Scientist: What sort of surface does this nanobody cover?

Colleague: It covers a patch of beta strands and adjoining loops on a CENP-V/GFA domain-containing protein from Hypocreales, where hydrophobic side chains mix with polar and charged ones. Every structure and binding effect here is computed, not measured.

Scientist: The target sequence is: MPLTGHCLCKAVTYTAAVDAPIITGYDHCDDCQRQSGSTYSLVAVVPKASLTINGPIKKWTGTAASGNAVHRLFCSECGSPIAHDPDGAPEIIALKAGTLDTEIKKTLKPDTEIWTAGKLPFCQEKLANAFEFMP

The starting binder is: QLQLVESGGGLVQAGGSLRLSCTASGSTYKEGWFRQGPGKEREFVASILWFDGTTYYADSVKGRFTISRDNAKNTLYLQMNSLKSEDTAVYYCAAKSIFDYESKDYHWGKGTRVTVSS

Co-folded model of the target and the binder:
Amino acid sequence: MPLTGHCLCKAVTYTAAVDAPIITGYDHCDDCQRQSGSTYSLVAVVPKASLTINGPIKKWTGTAASGNAVHRLFCSECGSPIAHDPDGAPEIIALKAGTLDTEIKKTLKPDTEIWTAGKLPFCQEKLANAFEFMP
Amino acid sequence: QLQLVESGGGLVQAGGSLRLSCTASGSTYKEGWFRQGPGKEREFVASILWFDGTTYYADSVKGRFTISRDNAKNTLYLQMNSLKSEDTAVYYCAAKSIFDYESKDYHWGKGTRVTVSS
Repeated sequence: MPLTGHCLCKAVTYTAAVDAPIITGYDHCDDCQRQSGSTYSLVAVVPKASLTINGPIKKWTGTAASGNAVHRLFCSECGSPIAHDPDGAPEIIALKAGTLDTEIKKTLKPDTEIWTAGKLPFCQEKLANAFEFMP
Repeated sequence: QLQLVESGGGLVQAGGSLRLSCTASGSTYKEGWFRQGPGKEREFVASILWFDGTTYYADSVKGRFTISRDNAKNTLYLQMNSLKSEDTAVYYCAAKSIFDYESKDYHWGKGTRVTVSS
């Protein structure tokens, strides 16, 4: 079954033609906390070729710690962050999994957390694969 | 840290076959083989995307080499058939980690030597 989701206002919709993400994880980096406005970013990584996005999507391009560009996609109407699209790994894209349809995001099984150096001290959950920075 | 260990290299006669293996100590999404012949720069041989099995080959090896992966064993293979003296090289396993998507750099193994004798 495909992975489907939408922004808060529903003007942006997307479909990833896969049964499950390649990986699901927590990204504790400062940029991800700021983009999400949350304690960390829950990401679901999918093949970029599988993803179709419709609606008023806009992107803002930043620079990762590696120096590579990261394109951050969001709805231009409501601001919901949708994905980040890294030039360093052009075959994949990371969906902001909170925008997945509710029944889909409830099935996610995160097993990896990155940038635990930025993990907020009240976050007590520990995932099986934890990396202080990047793996 | 992602670590890659190659095996299966050796001496083989032209026209023969050899299978290289590479085990990874972490999660990957893109894996491949490169080689470096005597006095040459390292060159691409083959790659595979873990999540859908898409394969890519250098023109010089198409039809003779096959890349494959055993996901349960986290092991990458390179089956080399119809070997030529030009295939003599150190063969390197290369990979990108599943969350190392912000870097274009591969992680590299130490290499395994293949010598094709006439």

Numbering runs sequentially along each chain, with no antibody scheme. Each round mutates the best binder so far, the template. Assuming the K104S variant were built, would it beat the template?

Colleague: Probably not; they're predicted to be about even. The lysine rests against the target's loop residues D87 and G88, while serine only grazes target N68 and G88. Binder Y101 also loses a backbone hydrogen bond to target A89, apparently at little cost. The template stays.

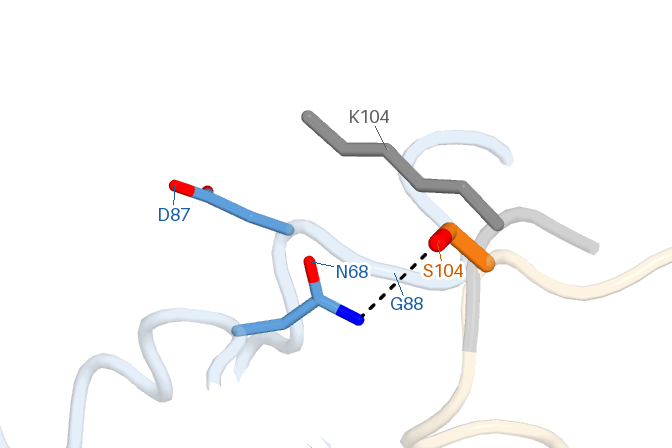
K104S near target N68, D87 and G88, with the old side chain gray, the new one orange and target residues blue. Dashes in these pictures mark polar contacts in a single prediction; the text counts only contacts that most of the models share.

Scientist: True or false: with W50V, the binder no longer binds as well as the template.

Colleague: False; it's predicted to bind better, so V50 is carried forward. Tryptophan leans on I22 in a target strand, whereas valine has no lasting contact with the target. The contacts don't explain the gain.

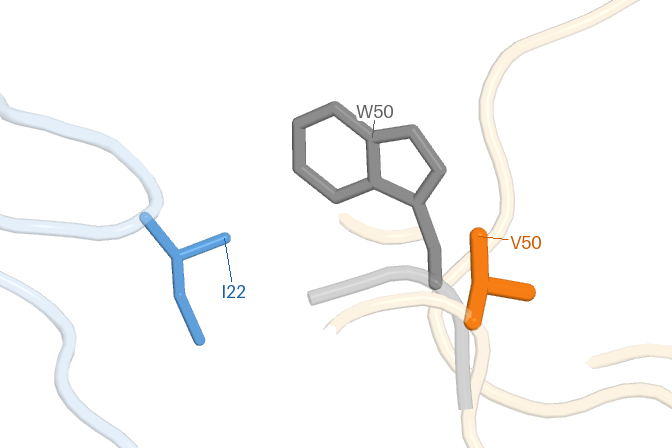
W50V beside target I22.

Scientist: If this new template acquires K104S, which way would binding move?

Colleague: Probably nowhere; the prediction stays about flat, and K104 remains. Here the lysine lies against target N68, and serine just brushes target N68 and G88. The long side chain again seems to add little.

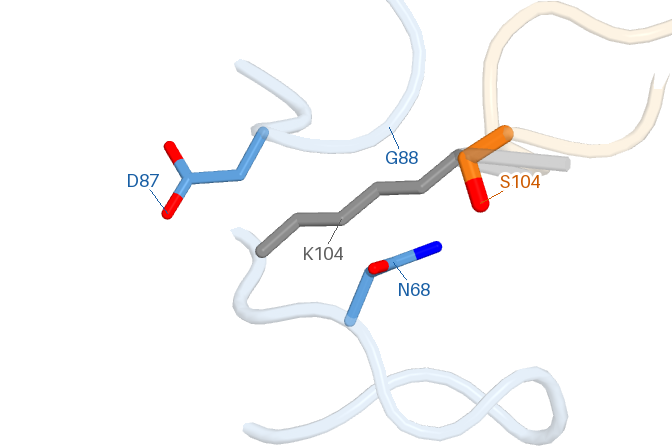
K104S with target N68, D87 and G88.

Scientist: Would an L49F variant outdo the template?

Colleague: No, it's predicted to fall far short. Leucine sits against E91 in a target loop, and with phenylalanine the binder can't be placed reliably. The rigid ring may fit poorly in a space that suits leucine.

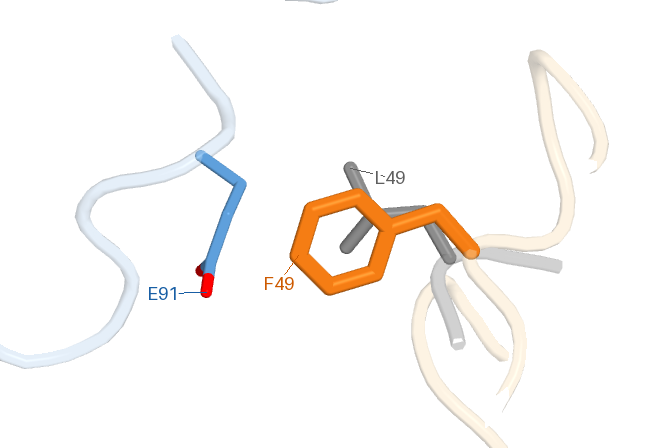
L49F beside target E91.

Scientist: True or false: D100N weakens binding.

Colleague: False; predicted binding is about the same, and the template stands. Aspartate and the similarly shaped asparagine both skim M134 and P135 at the end of the target chain, so the negative charge seems unimportant.

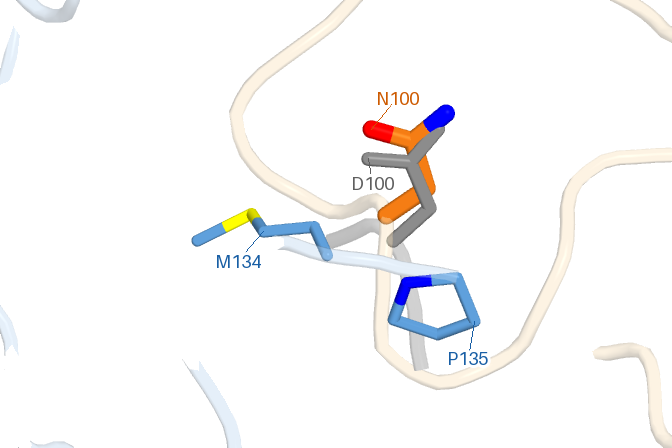
D100N near target M134 and P135.

Scientist: Suppose the template acquires F51R. Where does binding go?

Colleague: Sharply downward, by the prediction. Phenylalanine nestles among target I22, P47 and I92, while the arginine variant has no dependable binding arrangement. That hydrophobic patch probably can't compensate a charged group for the water it loses.

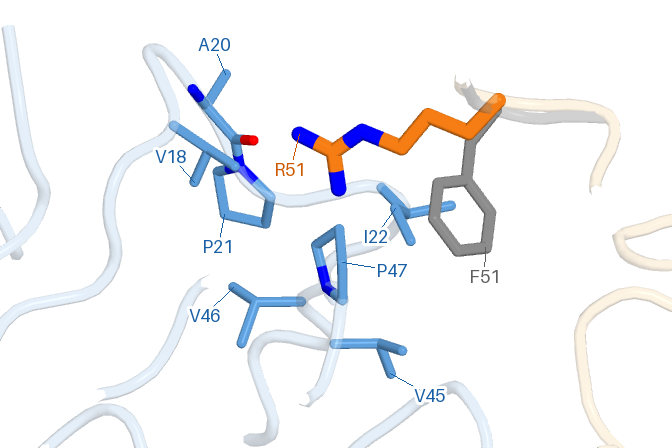
F51R, laid onto the earlier design's pose, with target residues including I22, V45 and P47.

Scientist: Assuming F99D were built, would it beat the template?

Colleague: Probably not; it's predicted to bind less well. The ring lies against target I23, T112 and P135, and with aspartate the binder's placement becomes uncertain. A small, charged side chain is presumably a poor cover for this largely nonpolar surface.

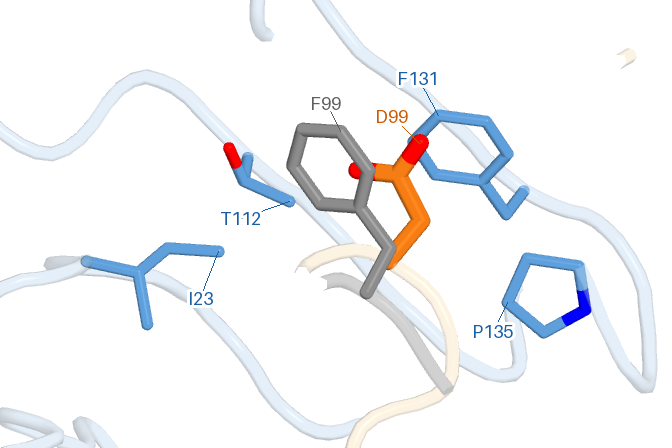
F99D with target I23, T112, F131 and P135.

Scientist: True or false: K96Q leaves the binder weaker than the template.

Colleague: True, in the prediction. Lysine donates a hydrogen bond to the backbone of target G88, which glutamine hardly reaches. Glutamine can donate such bonds too, so lysine's length or charge may be what counts.

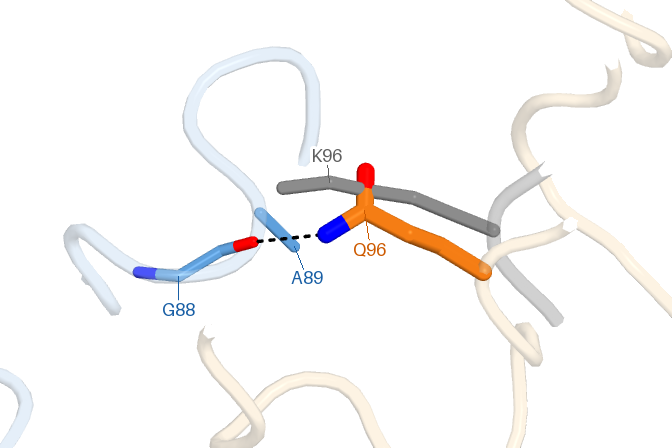
K96Q near target G88 and A89.

Scientist: If the template takes on S103D, which direction does binding move?

Colleague: It's expected to stay about level, so S103 remains. Serine lightly touches target N68 and G88. Aspartate settles against target S66, and binder E102 gains a salt bridge to target R72, yet these new contacts bring no evident advantage.

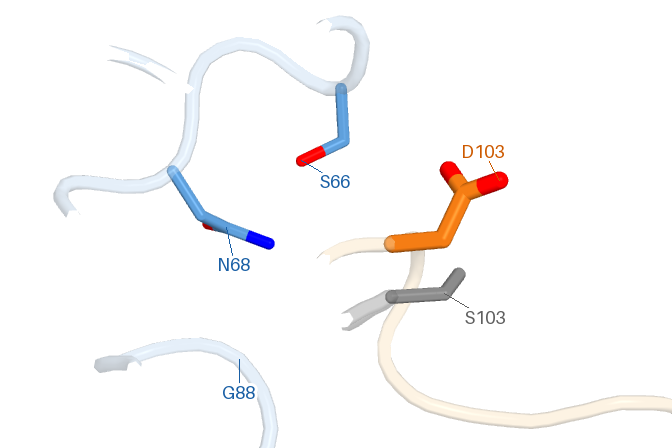
S103D with target S66, N68 and G88.

Scientist: Would an L49G variant bind better than the template?

Colleague: No, the prediction is far worse. Glycine removes the side chain that meets target E91, and no convincing complex emerges. Since the larger phenylalanine also fails, leucine's particular size and shape may matter.

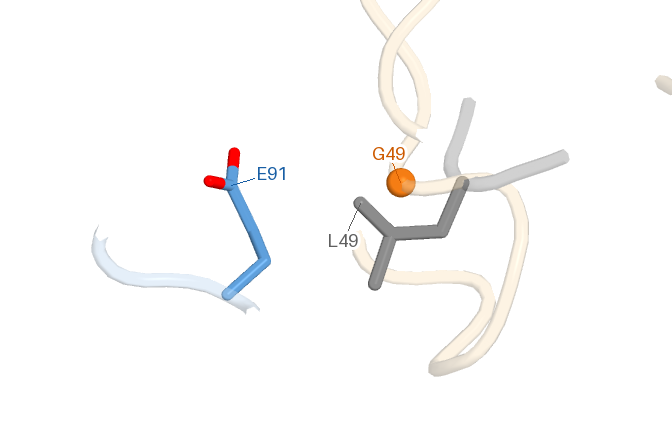
L49G beside target E91.

Scientist: True or false: with E102Y, the binder no longer matches the template.

Colleague: False; it's predicted to bind far better and becomes the template. Glutamate sits close to another negative charge, target D27. Tyrosine instead hydrogen-bonds to D27 and lies against it, along with target C29, A64, V70 and W115. The contact with target M134 and the backbone hydrogen bonds to target S66 and N68 persist, and binder D100 now rests on M134 too. Relief of repulsion, the new bond and the ring's broad contact may all contribute.

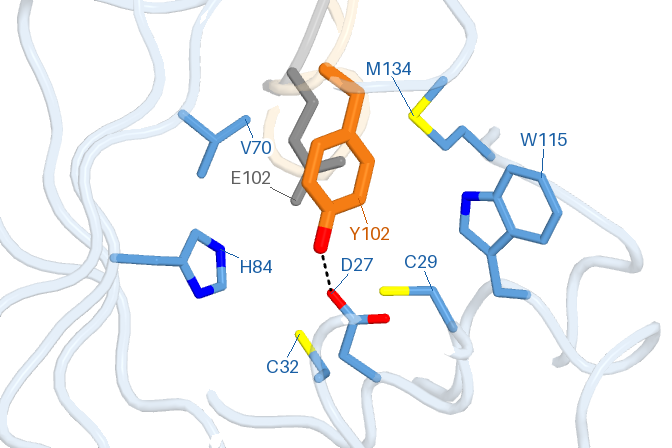
E102Y with target residues including D27, C29, V70, W115 and M134.

Scientist: Suppose that template acquires L49N. Which way does binding go?

Colleague: Steeply downward, according to the prediction. Leucine still meets target E91, but with asparagine there is no trustworthy fit. Asparagine is near leucine's size but polar, which suggests this position needs hydrophobic character as well as shape.

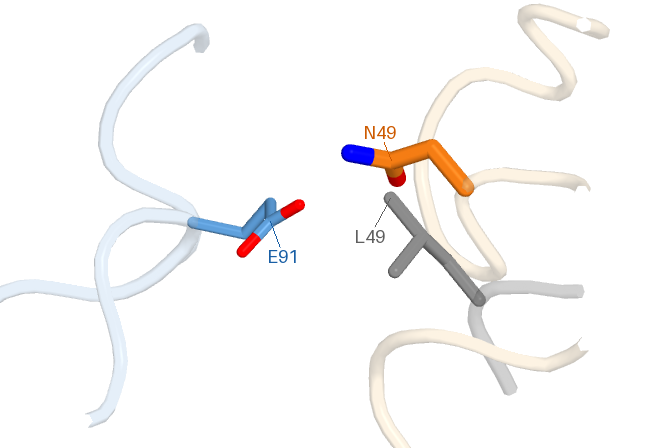
L49N beside target E91.

Scientist: Assuming D100G were built, would it beat the template?

Colleague: Most likely, yes; predicted binding improves, and G100 is kept. Aspartate rests on target M134, while glycine only grazes M134 and P135. The gains appear nearby: binder S97 hydrogen-bonds to the backbone of target P135, and binder I98 reaches target V45 and I92. Since asparagine made little difference on an earlier template, glycine's smallness or flexibility may help the loop settle, beyond any effect of removing the charge.

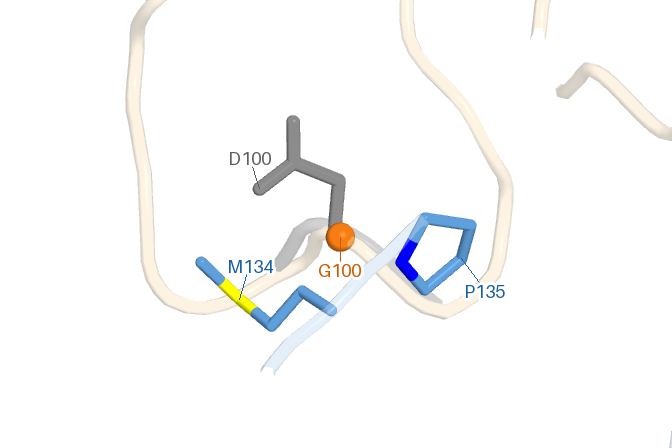
D100G near target M134 and P135.

Scientist: True or false: Y101M binds less well than this template.

Colleague: True, by a large predicted margin. Tyrosine hydrogen-bonds to D27 and H84 on the target's strands and fits against target H84, P86, I92 and I114. Methionine keeps P86 and I92 and adds a backbone bond to target A89, but loses the side-chain hydrogen bonds. Binder Y102 takes over the contact with H84, while binder I98 loses target V45 and I92, and binder F99 loses target T24. The tyrosine may therefore help position its neighbours too.

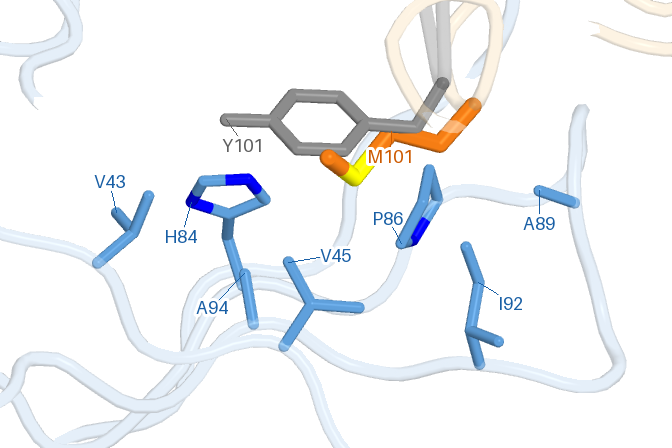
Y101M with target residues including H84, P86, A89 and I92.

Scientist: If the template acquires Y29I, where would binding move?

Colleague: Downward, the prediction says. Isoleucine keeps tyrosine's contacts with target A89, E91 and I92, but lacks its hydrogen bond to E91. Binder F51 gains contact with E91 as binder L49 loses it. Binder S97 also loses its bond to target P135, and binder I98 slips off target I92. The missing hydroxyl may matter, though these wider shifts could share the blame.

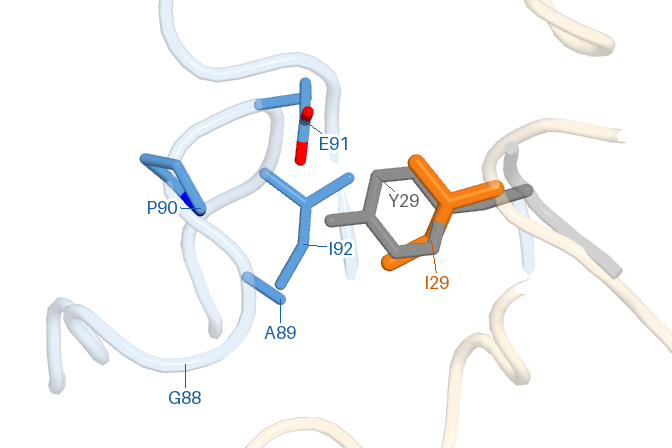
Y29I with target G88, A89, P90, E91 and I92.

Scientist: Would a Y101K variant surpass the template?

Colleague: No, it's predicted to fall far short. Lysine forms a salt bridge with target D27 and touches target V70, H84 and P86. But it gives up tyrosine's hydrogen bond to H84 and contacts with target I92 and I114, and it brings a positive charge near target R72. Binder S97 no longer rests on target P135, nor binder F99 on target T24 and G25. As with methionine, a flexible chain seems unable to replace the ring and its hydroxyl.

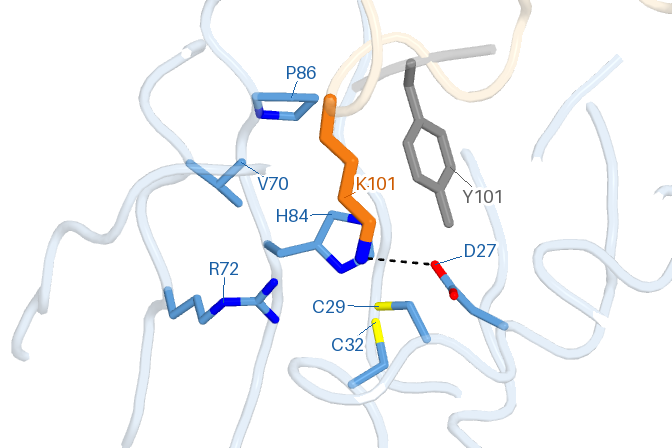
Y101K with target residues including D27, V70, R72, H84 and P86.

Scientist: Which design comes out best overall?

Colleague: The one carrying W50V, D100G and E102Y. It's predicted to bind far better than the start, with moderate confidence in the modelled interface. Its sequence is: QLQLVESGGGLVQAGGSLRLSCTASGSTYKEGWFRQGPGKEREFVASILVFDGTTYYADSVKGRFTISRDNAKNTLYLQMNSLKSEDTAVYYCAAKSIFGYYSKDYHWGKGTRVTVSS

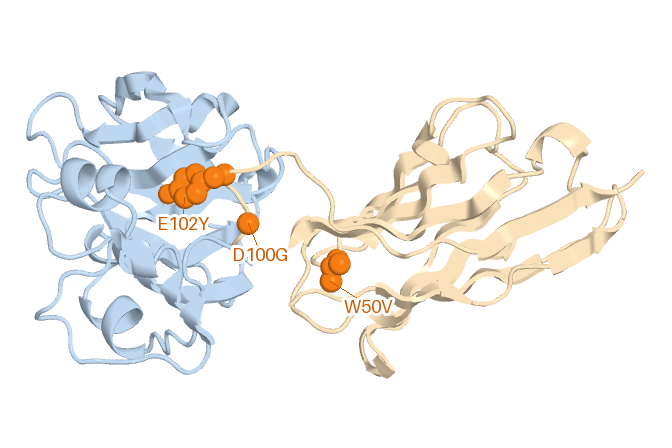
The whole final complex, with the target pale blue, the binder pale orange and the side chains that differ from the start as orange spheres.

Scientist: So what does this target want from a binder?

Colleague: The predictions favor hydrophobic cover for the patch around target I22, I23 and I92, supplied by binder F51, F99 and the untested I98. They favor tyrosines at binder positions 101 and 102, combining broad contact with hydrogen bonds to target D27. The target loop from G88 to E91 is held by binder Y29, L49 and K96, each preferred over the replacements tried, along with a salt bridge from the untested K30.

Elsewhere on the binder, they favor glycine at 100 and valine over tryptophan at 50, while 103 and 104 tolerate the mutations tried. They argue against putting charge in place of the rings at 51, 99, 101 or 102, giving up the hydrogen bonds at 29, 96 or 101, or exchanging L49 for something bulkier, tiny or polar.